# Side-chain changes in a minibinder against an Alteromonadaceae response regulator

The target was a two-component system response regulator from Alteromonadaceae: MTEKKLLLLEDDEVYANVLSRQLTRKGYQVTHLATATDLVATCELLKPNILLLDMNLGQSSSLPYIAEVRRLLPKAKIIIVTGFASISSTVTAIKAGADNYLPKPIDLALLLNEIESVKVVEQSNDTLAYSEQRLSPERLEWEYIQKVLAENDGNISITARQLNMHRRTLQRKLSKKPNPV

The starting binder was a 93-residue helical miniprotein: QNYLSAREMLELMIDVVENGGDFKEAIKGKAPKKIEGVVNAVYQNFANRMMQAEEKFEKGEISKKELEKIKKDIMKDTEGLLEKIFKKYREQQ

Predicted structure:
């Protein structure tokens, strides 16, 4: 797909702006929607090649729309973005037509690899093996920290207190994203 | 209510890209609230394409003549998308 059209469904405007800028620097044409209300109409009009759909949109979810989006865009790459608390819904989303999922916060390298790996059978096997195995201790720690940070609206001091760690320790961990496995 | 035509909405989009500003604010009162979200999505697509074309020109990847042709095509496509949105809205009234 020569234009690399990407639709981002994310209700957090600040996070969406940061992610959109990162993807734009990588050559993607990013369209951002804060609510699922316009998702189907936008897909019909713009026909994105890639969709990043946040499972949790405040009071609603993208889950009910995945099947219709897949019907409208049979060849699009549909990637679900989920927090730790939403992992149980991820299986339902894959069955509805999503191709894969990524945990929040999104690792740009993992995202780009997922977008570009349409026919990577050998890497697909490695990816499936990783998805069937337990997360590494470092990755599990990272995801838990991110969940608590999100629950505290990004407040590092409160998060550090709740995790029983020094603020400096938390900041160091937040600056070093672990490898996907 | 005197909402903008597709052409007038395109001209608003051009103005916002060229002079800066917030399209979400600029569109208020100029289109039915029900379609503001999808029109804003079309604006984002327009702005992205215009900026990418300008960047290619600045890098020397395309000529000035090629840039102007690409911009003309982007504007034509965008107006067409807006016409579809407005037609669908009118059919639902």

The site centred on the target's strand from Gln29 to Leu33 and a neighbouring helix carrying Leu45 and Leu46. The binder's third helix lay against both, while its fourth covered Leu45. All structures and outcomes here were computed by structure prediction, and none was measured at the bench.

## 1. Lys24 to Tyr

Lys24, on the binder's second helix, formed a salt bridge with the target's Glu13. Tyrosine was predicted to be damaging. The ring found no lasting partner on the target, so the mutation probably gave up a charge pair for nothing in return.

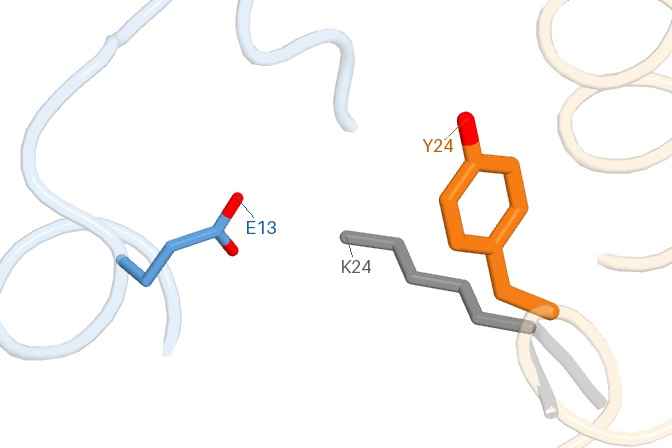
Lys24 to Tyr beside the target's Glu13, with the old side chain gray, the new one orange and target residues blue. In every panel, a dashed line is a polar contact in that particular model; the text goes by what most predictions agree on, which may be fewer bonds.

## 2. Val38 to Thr

On the third helix, Val38 brushed the target's Asp38, Ala41, Thr42 and Leu45. The prediction for threonine was damaging, and the starting design remained the reference. Thr38 hydrogen-bonded to the target's Asp38, but farther along the binder, Gln52 stopped packing against Gln29. The new bond may not have repaid the cost of taking a hydroxyl out of water.

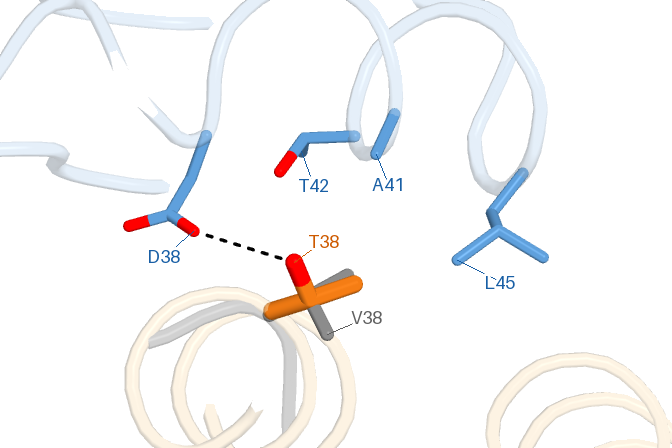
Val38 to Thr among the target's Asp38, Ala41, Thr42 and Leu45.

## 3. Ala41 to Arg

The binder's Ala41, one turn along, lightly touched the target's Thr31, Leu33, Thr42 and Leu46. Arginine was predicted to be severely damaging. No reliable placement of the binder emerged, so there were no new contacts to interpret. A long, charged side chain probably could not fit where the target's strand and helix met.

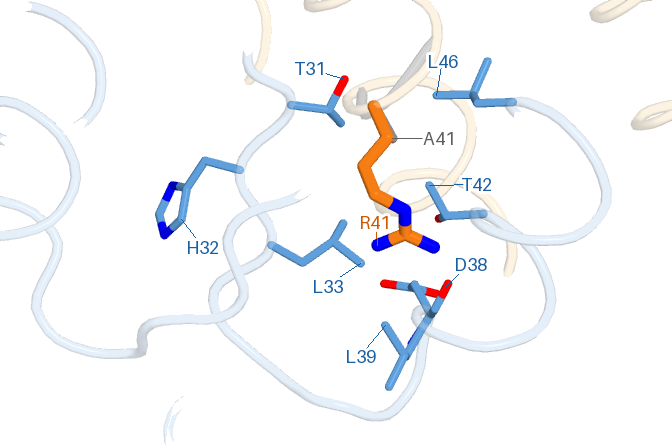
Ala41 to Arg, overlaid on the reference pose near the target's Thr31, Leu33, Thr42 and Leu46.

## 4. Ala41 to Phe

This design put phenylalanine in place of the same alanine, facing the target's Leu33 and Leu46. It too was severely damaging in the prediction, and the binder's placement was again uncertain. Since a hydrophobic ring fared like arginine, size seemed a likelier problem than charge.

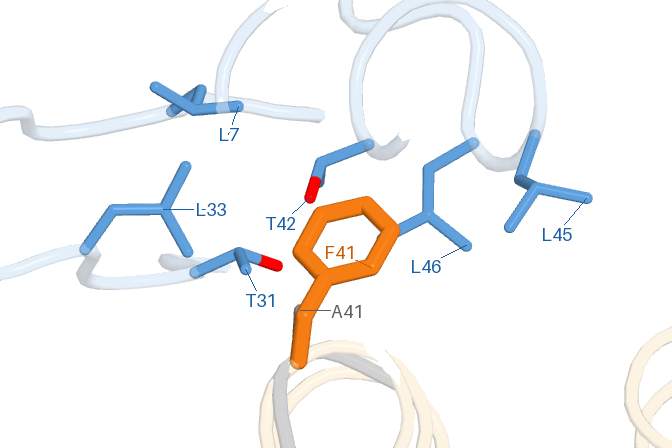
Ala41 to Phe, overlaid on the reference pose near the target's Leu7, Leu33, Leu45 and Leu46.

## 5. Gln52 to His

Gln52, farther along the third helix, packed against the target's Gln29 and hydrogen-bonded to it. Histidine was predicted to do severe damage. It only grazed the target's Thr24 and Gly27. The binder's Gln44 and Asn48 also lost their packing on the strand, although its Leu81 gained contact with Leu46. The stiffer ring apparently could not stand in for the amide.

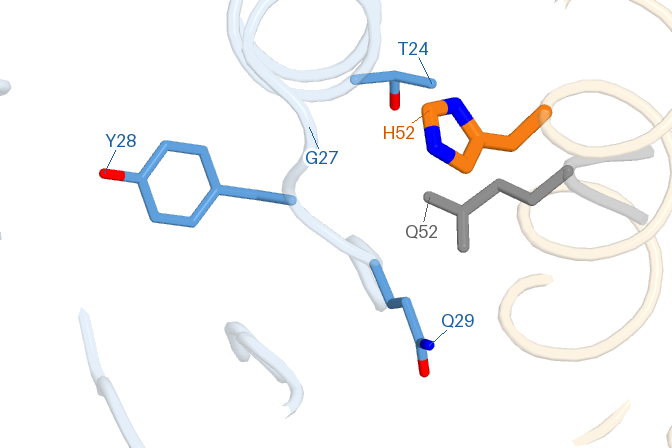
Gln52 to His with the target's Thr24, Gly27, Tyr28 and Gln29.

## 6. Asn45 to Tyr

Asn45, on the third helix, rested against the target's Leu46. Tyrosine was predicted to be advantageous, and this design became the reference. Tyr45 kept Leu46 and also reached the target's Lys5, while the binder's Asn48 eased away from Gln29. The ring probably covered more nonpolar surface, including the lysine's hydrocarbon stem.

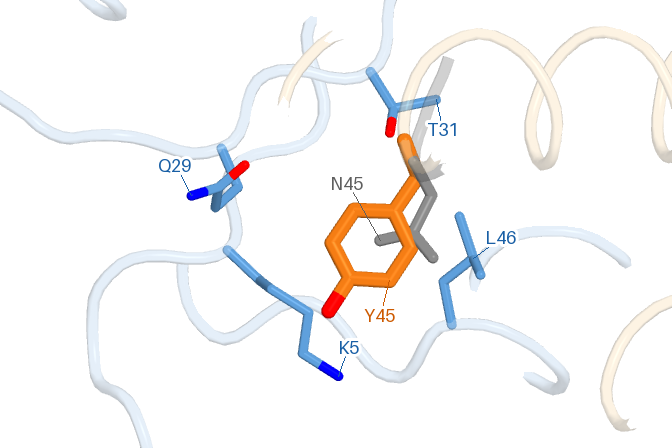
Asn45 to Tyr with the target's Lys5, Gln29, Thr31 and Leu46.

## 7. Gln44 to Leu

In the new reference, the binder's Gln44 lay against the target's His32 and hydrogen-bonded to its backbone. Leucine came out as damaging in the prediction. It packed against Thr31 and His32, and the binder gained a bond from its Ala41 backbone to Thr31 and packing from Arg49 to Gln29. These gains apparently did not offset losing both the His32 backbone bond and Gln52's bond to Gln29.

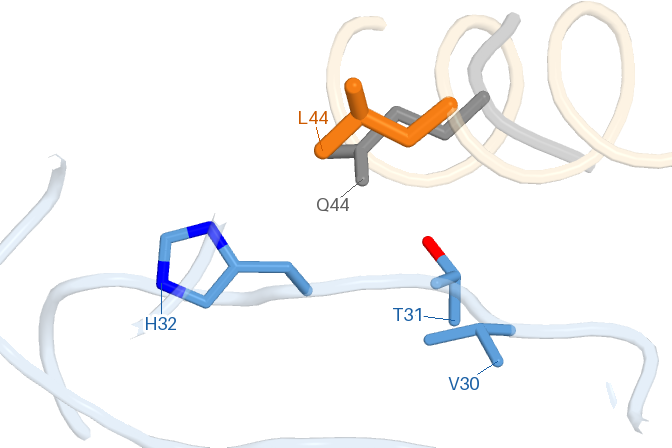
Gln44 to Leu along the target's Val30, Thr31 and His32.

## 8. Asn48 to Val

Asn48, on the third helix, now only skimmed the target's Gln29 and Val30. Valine was predicted to be tolerated, with little change, and was not kept. Both Val48 and its neighbour Arg49 packed against Gln29, so added contact alone did not ensure a gain.

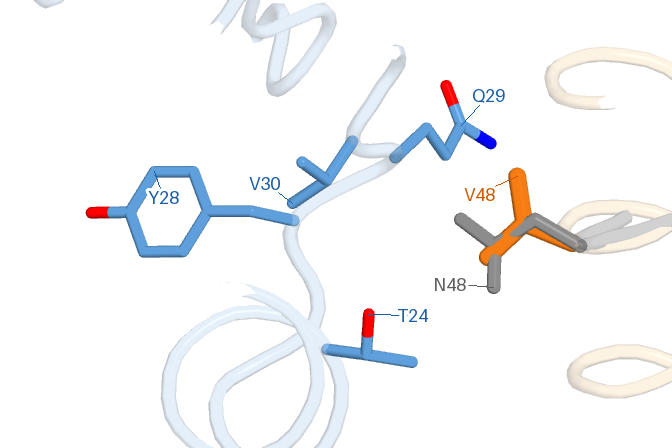
Asn48 to Val near the target's Thr24, Tyr28, Gln29 and Val30.

## 9. Ala41 to Phe, alongside Tyr45

Phenylalanine again replaced the binder's Ala41, which still lightly touched the target's Thr31, Leu33, Thr42 and Leu46. Once more the predicted damage was severe. The complex had no dependable pose, suggesting that Tyr45 had done nothing to make room for a ring here.

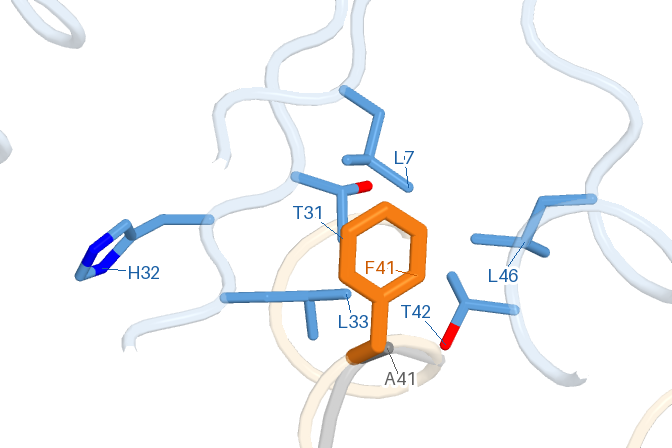
Ala41 to Phe, overlaid on the reference pose near the target's Thr31, His32, Leu33 and Leu46.

## 10. Asn48 to Thr

The binder's Asn48, loosely touching the target's Gln29 and Val30, was next changed to threonine. This was predicted to be advantageous, and Thr48 joined Tyr45 in the reference. It packed against Gln29, as the similarly shaped valine had, so the contacts did not explain the difference. A branched side chain with a hydroxyl may have better suited these polar surroundings.

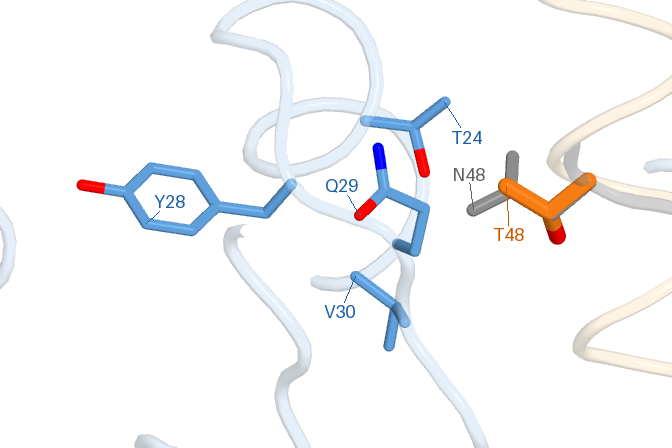
Asn48 to Thr near the target's Thr24, Tyr28, Gln29 and Val30, with the old binder overlaid on the new pose.

## 11. Glu25 to Trp

Glu25, on the second helix, had no persistent contact with the target. Tryptophan was predicted to be tolerated, and the reference stayed as it was. The indole found no stable partner either, probably because this position lay outside the interface.

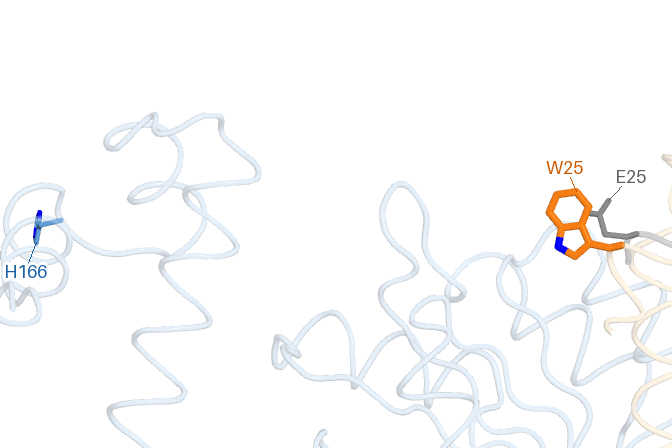
Glu25 to Trp, shown with the target's His166.

## 12. Val42 to Trp

Val42, on the third helix, made glancing contact with the target's Leu45 and Leu46. The prediction for tryptophan was severely damaging. No trustworthy pose remained. As at the binder's position 41, light contact may have concealed a space too tight for a large side chain.

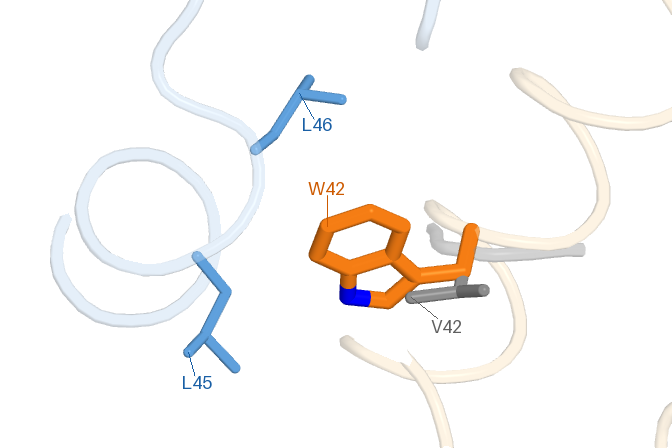
Val42 to Trp beside the target's Leu45 and Leu46.

## 13. Ile85 to Leu

Ile85, on the fourth helix, sat against the target's Leu45. Leucine was predicted to be advantageous and was carried into the reference. Its partner was still Leu45, so the contacts offered no explanation. Moving the branch outward by one carbon may have improved the fit, and leucine also favors helices more than isoleucine does.

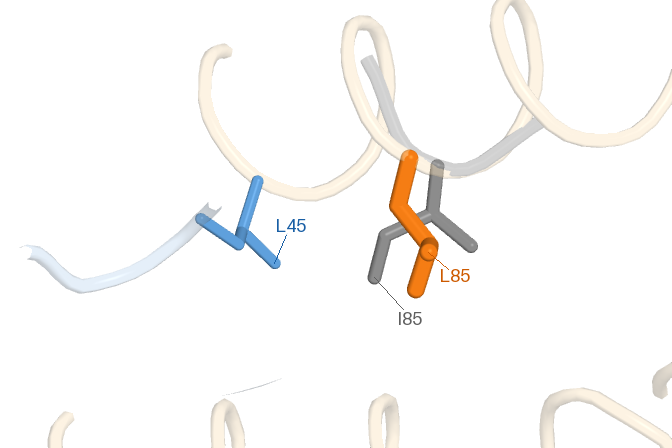
Ile85 to Leu against the target's Leu45.

## 14. Gln52 to Ser

By now the binder's Gln52 packed against the target's Thr24 and hydrogen-bonded to Gln29 and to the backbones of Thr24 and Tyr28. Shortening it to serine was predicted to be damaging. Ser52 held none of these contacts. Together with the histidine result, this suggested that both glutamine's reach and its amide mattered.

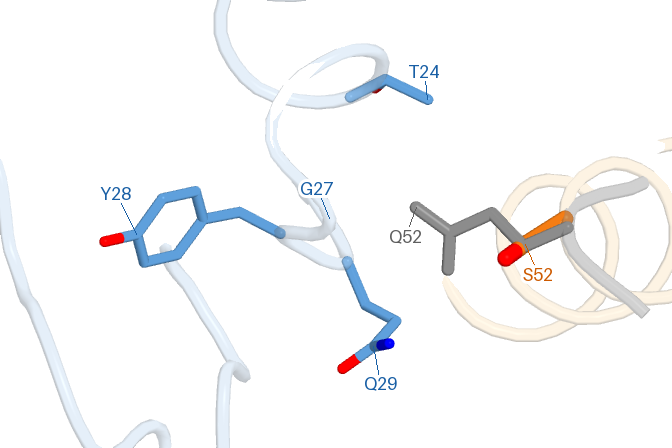
Gln52 to Ser with the target's Thr24, Gly27, Tyr28 and Gln29.

## 15. Tyr45 to Met

The binder's Tyr45 lay across the target's Lys5, Gln29 and Leu46. Methionine had a damaging predicted effect. It retained Lys5 and Leu46 but not Gln29, and the binder also lost Gln44's packing against Thr31 and Gln52's bond to Gln29. The broad, rigid ring had probably helped seat the helix in a way that a flexible chain could not.

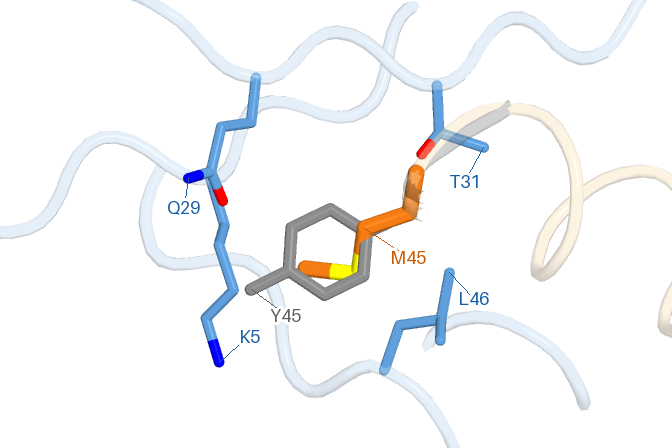
Tyr45 to Met with the target's Lys5, Gln29, Thr31 and Leu46.

## 16. Lys88 to Arg

Lys88, on the fourth helix, made a salt bridge with the target's Glu44. Arginine was tolerated in the prediction, with no clear gain, and was not kept. It preserved the bridge and added packing against Glu44, suggesting that either positive side chain could serve.

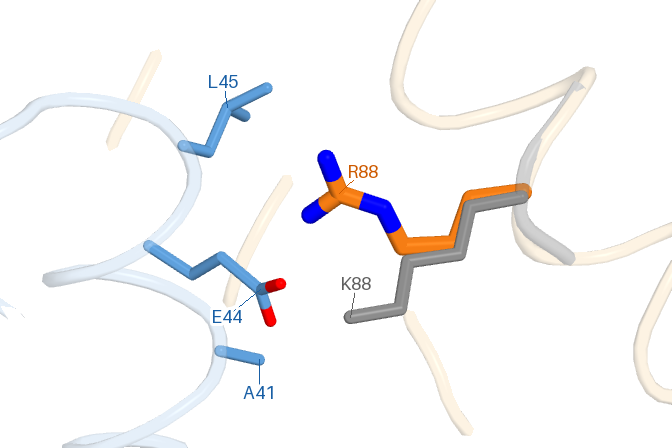
Lys88 to Arg near the target's Ala41, Glu44 and Leu45.

## The final design and the target's preferences

The best design combined Asn45 to Tyr, Asn48 to Thr and Ile85 to Leu: QNYLSAREMLELMIDVVENGGDFKEAIKGKAPKKIEGVVNAVYQYFATRMMQAEEKFEKGEISKKELEKIKKDIMKDTEGLLEKLFKKYREQQ

It was predicted to be far better than the start, with a confidently modelled interface.

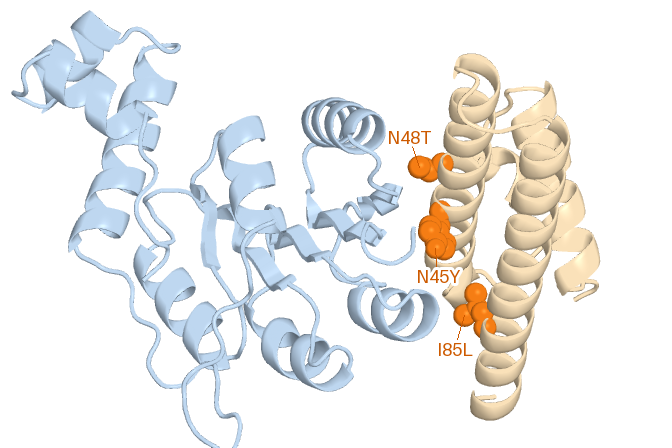
The final complex, with the target pale blue, the binder pale orange and the mutated side chains as orange spheres.

Along the target's strand and the preceding turn, the predictions favored polar binder residues: Gln44 to bond to the His32 backbone, Thr48 to pack against Gln29 beside Arg49, and Gln52 to reach Thr24, Tyr28 and Gln29. At binder position 45 they preferred tyrosine, which spanned Lys5, Gln29 and Leu46.

Over the target's helix, the favored binder covered Leu45 and Leu46 with leucines at 81 and 85, rested Val38 against the target's Asp38, and met Glu44 with a positive side chain at 88. Lysine was also preferred to tyrosine at binder position 24, although its salt bridge was absent from the final interface.

The predictions argued against replacing either glutamine, even when the substitute added packing, and strongly against bulk at binder positions 41 and 42. There they favored the small alanine and valine, despite how lightly those touched the target.